# A nanobody against Imm1, mutation by mutation

A glutamate on a loop of the immunity protein Imm1, from Thermoactinomycetaceae, gathers hydrogen bonds and a salt bridge from the CDR3 loop of a 123-residue nanobody. Imm1 is the target here, and that nanobody is the starting binder. Nothing is measured in a lab: all structures, and all calls on what a mutation does, are computed.

Target: MKWELCLERIDYVETLPTWERVYEVIKQMDGKKLTNFSLDPLNGEGASLLCGGGDLIDGERRYKVEYFNEEDGSGYYLINPEEPEDKEYELTIQVSDVQPAKYCVKQEDVIKAFEYFYKTGQRNPELQWEEY

Starting binder: EVQLVESGGGLVKPGGSLRLSCAASGRDFSKRTLAWFRQAPGKEREFVSAINGGGTTLYADSVKGRFTISRDNAKNSLYLQMNSLRAEDTAVYYCAAVLRQMFSTRAFQYKYWGQGTLVTVSS

Numbering runs sequentially along each chain and follows no antibody scheme. The glutamate is target Glu8, and the site also includes nonpolar surface around Leu50, Phe68 and Ile93. Each round mutates the baseline, the best binder so far, and only improvements carry forward.

## The binder near target Phe68 and Gly73

Round 1 is R100H. Binder Arg100, in CDR3, rests against target Leu50 and Phe68. For this variant, we'd expect binding to be weaker than the baseline's. His100 keeps Leu50 but loses Phe68, and binder Ser104 and Thr105 each drop a hydrogen bond to target Glu8. A short ring probably cannot span the surface that arginine covers.

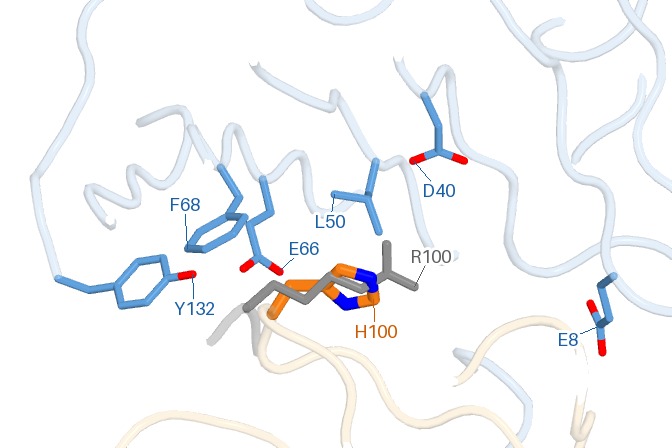
R100H, with the old side chain in gray, the new one in orange and target residues, including Leu50 and Phe68, in blue. Only one of the repeated predictions is pictured each time, with dashes for its possible hydrogen bonds; the text counts only contacts that most of the models share.

Round 2 is R32I. Binder Arg32, in CDR1, only grazes target Gly73 and Tyr132. I'd call R32I a big winner for predicted binding, and it becomes the baseline. Ile32 makes no lasting contact itself, but backbone hydrogen bonds appear from binder Leu99 to target Glu70 and from binder Phe103 to target Gln94. Removing the arginine may let CDR3 settle more closely.

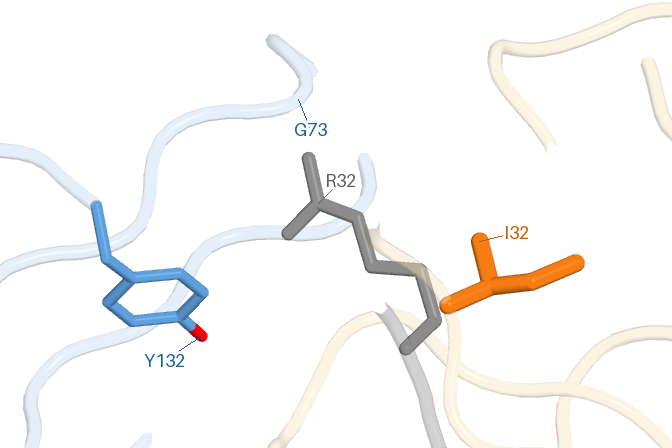
R32I, with target Gly73 and Tyr132.

Round 3 is I32Y, replacing a binder isoleucine with no stable partner on the target. This variant is predicted to bind more avidly than the baseline, and takes its place. Tyr32 merely brushes target Glu70, so the contacts do not explain the gain.

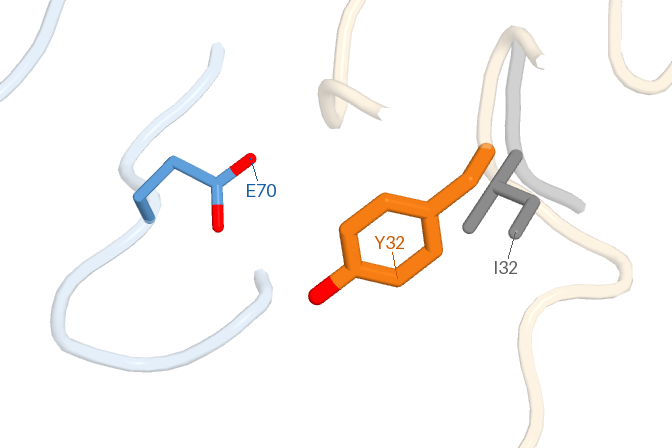
I32Y, with target Glu70.

## CDR3 and the acidic residues

Round 4 is R106S. Binder Arg106 lies against target Asp11 and hydrogen-bonds to the target backbone at Leu7 and Ile10. What R106S does to modelled binding is weaken it. Ser106 hydrogen-bonds to Asp11, but binder Thr105 lets go of target Glu8, which now pairs with binder Arg100. The long side chain at 106 may help hold this stretch of loop in position.

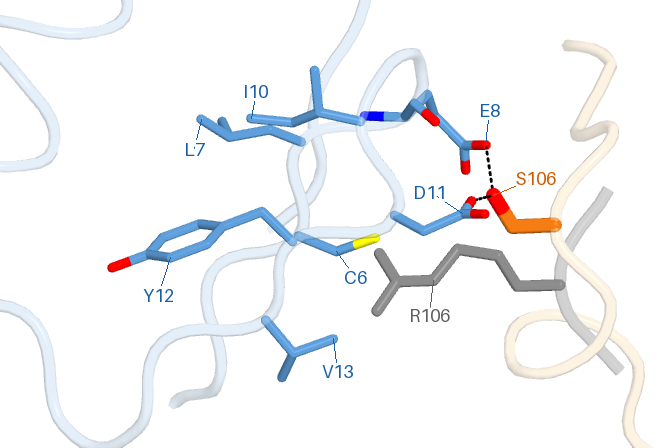
R106S, with target Leu7, Glu8, Ile10 and Asp11.

Round 5 is T56S+L99H+S104Y. Binder Thr56 and Ser104 hydrogen-bond to target Asp97 and Glu8 respectively. Binder Leu99 touches target Phe68, Glu70 and Gly73, with a backbone bond to Glu70. On this binder, the trio is predicted to bind much more loosely. Ser56 leaves Asp97, His99 keeps the packing without the backbone bond, and Tyr104 trades Glu8 for target Asn36 and Leu50. Each site loses a polar link, so no single mutation takes the blame.

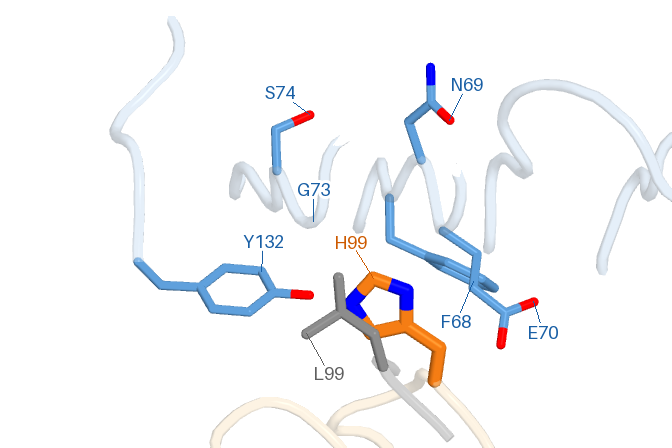
L99H, with target Phe68, Glu70 and Gly73.

Round 6 is Q109K. Binder Gln109 hydrogen-bonds to target Asp40. Here we'd expect binding on par with the baseline's, and the mutation is set aside. Lys109 forms a salt bridge with Asp40 and touches target Cys6, while binder Phe103, Thr105 and Arg106 lose hydrogen bonds. Gains and losses plausibly cancel.

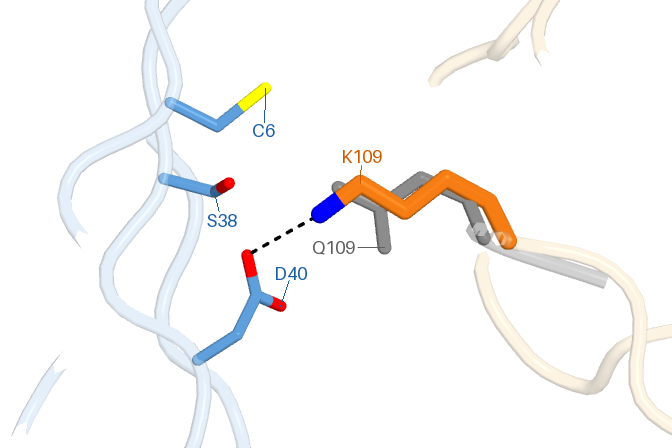
Q109K, with target Cys6, Ser38 and Asp40.

## CDR3 along the target's strands

Round 7 is R100K, again at the binder arginine lying over target Leu50 and Phe68. I'd call it a loser for predicted binding. Lys100 touches both residues, yet hydrogen bonds from binder Phe103, Thr105 and Arg106 disappear. The same bonds go at no net cost in round 6, so the explanation is incomplete, but positive charge alone seems insufficient here.

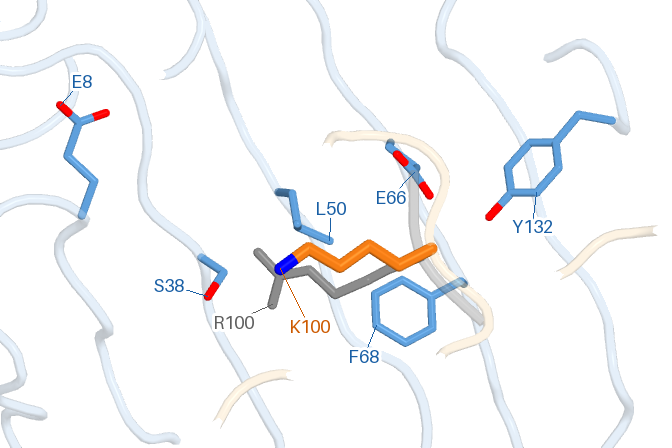
R100K, with target Leu50, Glu66 and Phe68.

Round 8 is Q101F. Binder Gln101 sits against target Glu66, Tyr77 and Tyr132, and its backbone bonds to Glu66. The variant is expected to bind far less avidly than the baseline. Phe101 retains the backbone bond and Tyr77 but no longer nestles against Glu66 or Tyr132. A rigid, nonpolar ring is probably a poor neighbour for the glutamate.

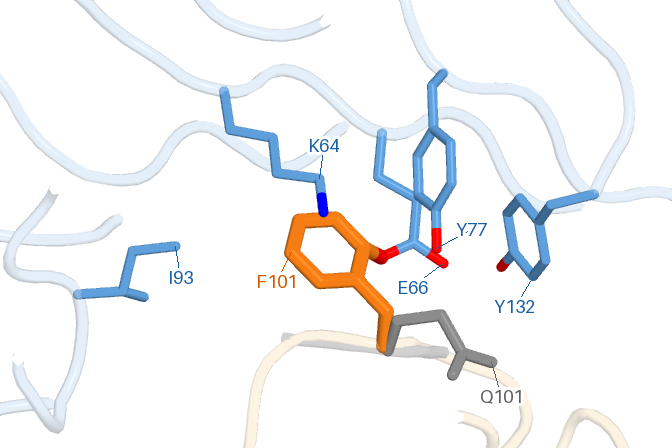
Q101F, with target Glu66, Tyr77 and Tyr132.

Round 9 is Q101S+F103G+T105P. Binder Gln101 holds the contacts just described, the binder backbone at Phe103 bonds to target Asn36 and Gln94, and binder Thr105 bonds to target Glu8 through both backbone and side chain. The computed effect on binding is to weaken it greatly. The binder cannot be placed reliably, so there are no new contacts to read. Glycine adds flexibility and proline removes a backbone donor, but neither effect can be separated from shortening residue 101.

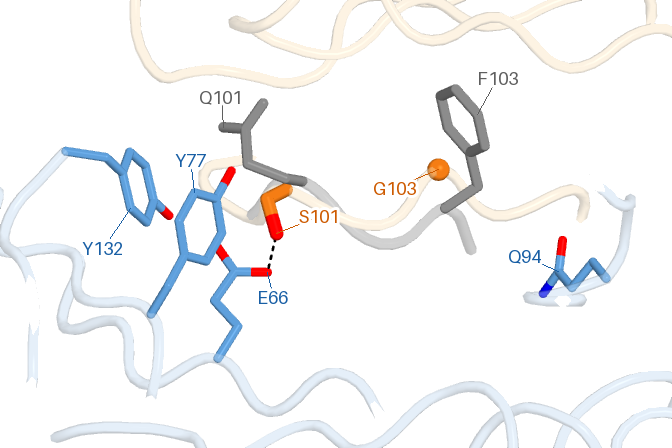
Q101S+F103G, with target Glu66, Tyr77, Gln94 and Tyr132.

## Around target Glu8

Round 10 is S104M. Binder Ser104 hydrogen-bonds to target Glu8. With this mutation, the prediction is much looser binding. Met104 only skims target Leu50 and Gln94, and the backbone bonds of binder Phe103 and Thr105 vanish. Tyrosine in round 5 accompanies the same losses, suggesting that this position needs a small polar side chain.

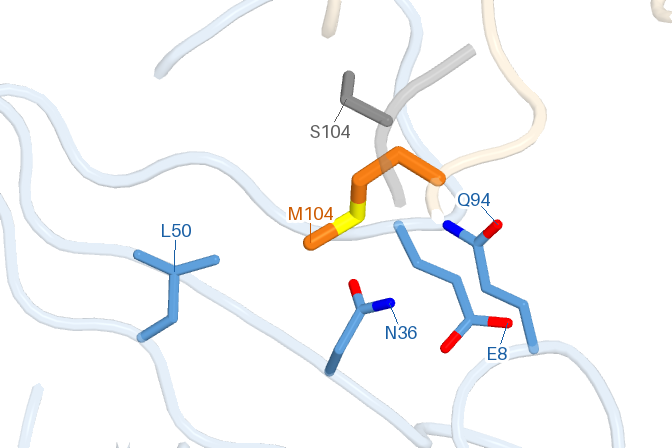
S104M, with target Glu8, Asn36, Leu50 and Gln94.

Round 11 is R106V, at the binder arginine that reaches target Leu7, Ile10 and Asp11. We'd expect weaker binding than the baseline's. Val106 touches target Cys6 instead, and binder Thr105 again releases target Glu8. Polar serine and nonpolar valine fare alike, so the missing property is probably reach, charge or both.

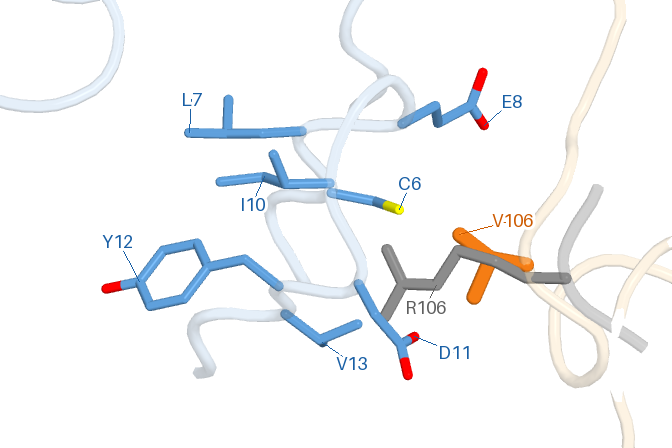
R106V, with target Cys6, Glu8 and Asp11.

## The flanks of CDR3

Round 12 is L34M+Q109K+K111A. Binder Leu34 has no regular target contact, binder Gln109 bonds to target Asp40, and binder Lys111 leans on target Glu70. I'd call the set neutral for predicted binding, and the baseline stands. Met34 stays off the interface, Lys109 pairs with target Glu4 and Asp40, and Ala111 still touches Glu70. Hydrogen bonds lost at binder Phe103 and Thr105 may offset the new salt bridges.

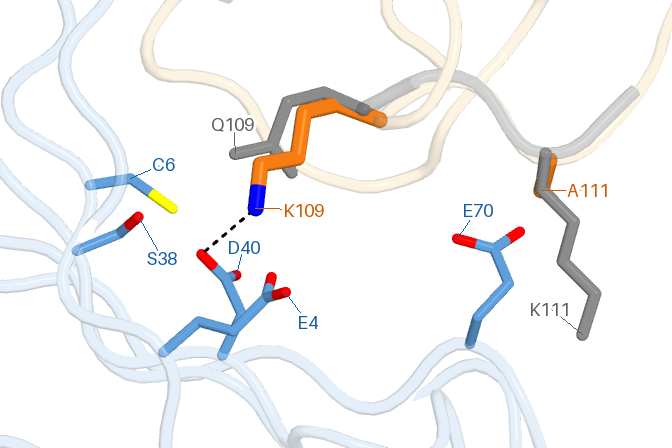
Q109K+K111A, with target Glu4, Asp40 and Glu70.

Round 13 is R100Y, returning to binder Arg100 on target Leu50 and Phe68. The variant is predicted to bind far less avidly than the baseline. The pose shifts, Tyr100 finds no stable partner, and binder Leu99 loses its backbone bond to target Glu70. With histidine and lysine also falling short, the site seems to prefer arginine's combination of a flexible stem and a flat, charged tip.

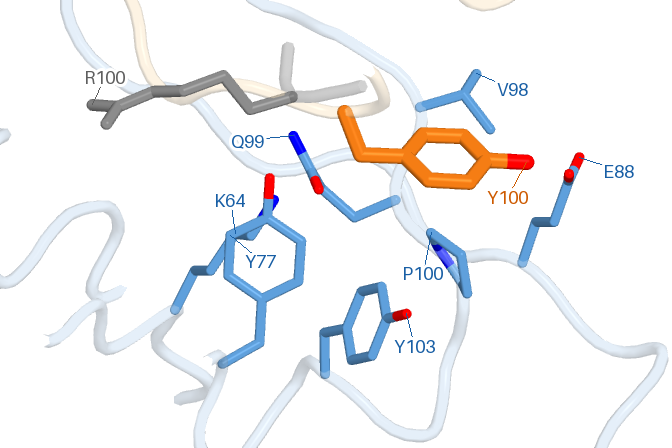
R100Y, with the old binder laid onto the new pose and target Lys64, Tyr77 and Glu88 among the residues drawn.

Round 14 is L99K+Q109K+K111A. Binder Leu99 contacts target Phe68, Glu70 and Gly73, while binder Gln109 and Lys111 meet target Asp40 and Glu70 respectively. What this set does to modelled binding is strengthen it, and all three mutations enter the baseline. Lys99 lies along target Phe68, Gly73 and Tyr132, keeps the backbone bond to Glu70, and adds hydrogen bonds to Tyr132 and the Gly73 backbone. Lys109 bridges target Glu4 and Asp40, and Ala111 stays on Glu70. Lysines should suit this acidic surface. Comparison with round 12 hints at Lys99, but that variant also carries L34M, so credit stays with the set.

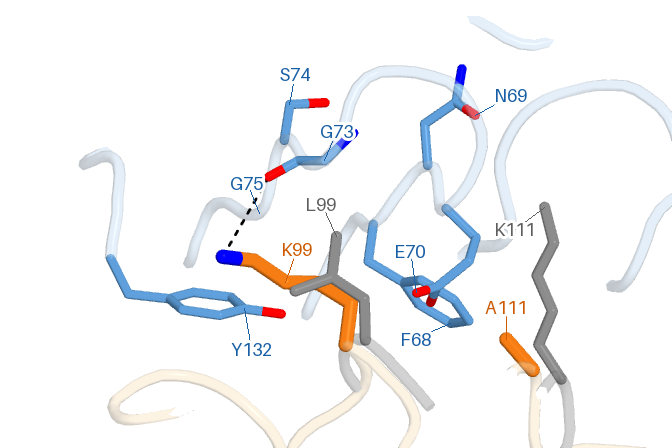
L99K+K111A, with target Phe68, Glu70, Gly73 and Tyr132.

## Near target Ile93 and Gln94

Round 15 is L58M. Binder Leu58, in CDR2, rests on target Gln94. As for this mutation, predicted binding is about the same as the baseline's, so leucine stays. Met58 additionally reaches target Val95, while binder Arg106 and Lys109 each shed a polar contact. Either nonpolar side chain seems adequate.

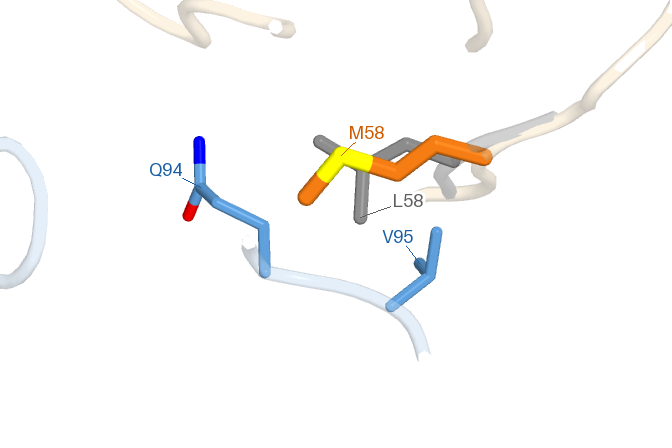
L58M, with target Gln94 and Val95.

Round 16 is M102E. Binder Met102 fits among target Leu50, Cys51, Gly52, Lys64, Val65 and Ile93, with a backbone bond to target Glu66. For M102E, we'd expect binding weaker than the baseline's. Glu102 keeps that bond, Leu50 and Ile93, and picks up target Asn36, but loses the rest. Placing a carboxylate in this largely nonpolar pocket probably costs hydration without repaying it.

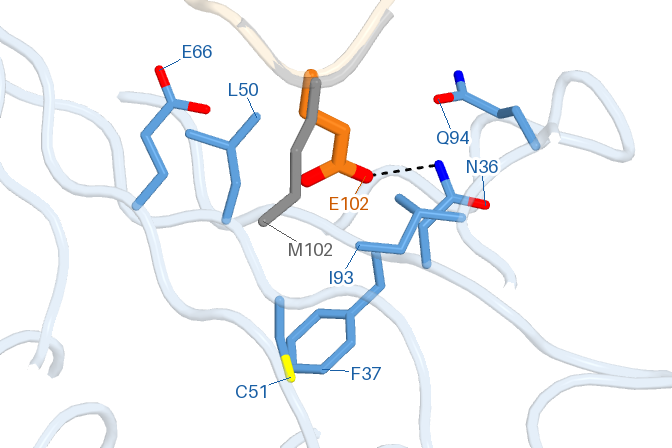
M102E, with target Asn36, Leu50, Cys51 and Ile93.

## Target Tyr132, Glu4 and Asp40

Round 17 is K31Y+Q101R+Y112H. Binder Lys31 and Tyr112 lightly touch target Tyr132 and Glu70 respectively, and binder Gln101 sits against target Glu66 and Tyr132. I'd call this set a heavy loser for predicted binding. Tyr31 and His112 make no lasting contacts. Arg101 keeps its backbone bond but trades packing against Glu66 for target Tyr77, and binder Lys99 loses its bond to Glu70. This resembles round 8, although Q101R is not tested alone.

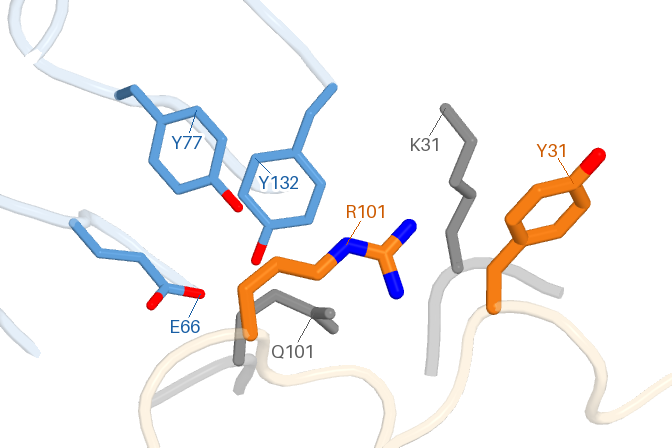
K31Y+Q101R, with target Glu66, Tyr77 and Tyr132.

Round 18 is K109L. Binder Lys109 forms salt bridges with target Glu4 and Asp40. The variant is expected to bind less avidly than the baseline. Leu109 simply rests against Asp40, and binder Arg106 loses its hold on target Asp11. Glutamine and lysine can both donate hydrogen bonds to a carboxylate, and leucine's inability to do so likely explains the drop.

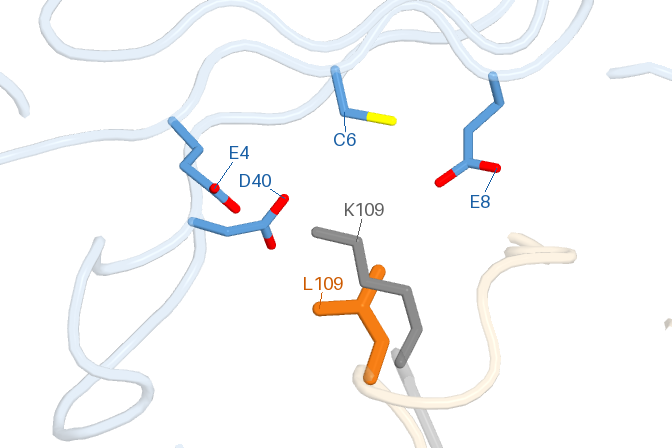
K109L, with target Glu4, Cys6, Glu8 and Asp40.

## The whole interface

The best design is the round 14 variant, R32Y+L99K+Q109K+K111A relative to the start. It is predicted to bind far better than the starting binder, with a confidently modelled interface.

Final binder: EVQLVESGGGLVKPGGSLRLSCAASGRDFSKYTLAWFRQAPGKEREFVSAINGGGTTLYADSVKGRFTISRDNAKNSLYLQMNSLRAEDTAVYYCAAVKRQMFSTRAFKYAYWGQGTLVTVSS

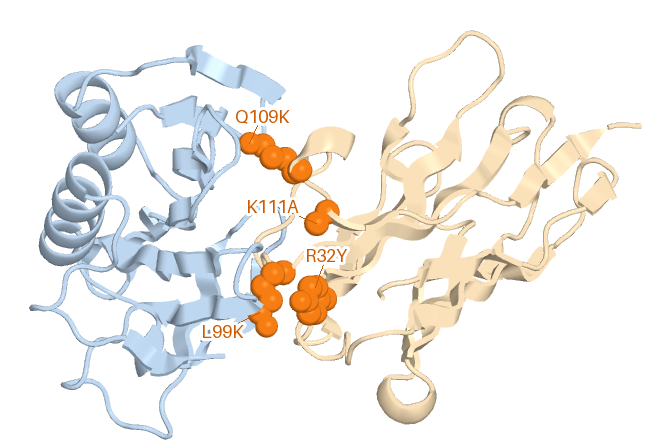
The final complex, with the target in pale blue, the binder in pale orange and side chains that differ from the start as orange spheres.

The predictions favor a binder whose CDR3 lays backbone hydrogen bonds along target Glu70, Glu66, Gln94 and Glu8. At its centre, they prefer binder Arg100 over target Leu50 and Phe68, polar Gln101 beside target Glu66, nonpolar Met102 in the pocket by target Ile93, and small Ser104 bonded to target Glu8. Around that core, long basic side chains do well: binder Arg106 at target Asp11 and, as a set with Ala111, binder Lys99 near target Gly73 and binder Lys109 at target Glu4 and Asp40. Glutamine also serves at 109.

Outside CDR3, the predictions favor tyrosine over isoleucine, and isoleucine over arginine, at binder position 32, despite little direct contact. Binder Thr56 bonds to target Asp97, and position 58 accepts leucine or methionine. The binder changes they disfavor are rings or lysine at 100, phenylalanine at 101, negative charge at 102, bulk at 104, short side chains at 106 and a nonpolar residue at 109.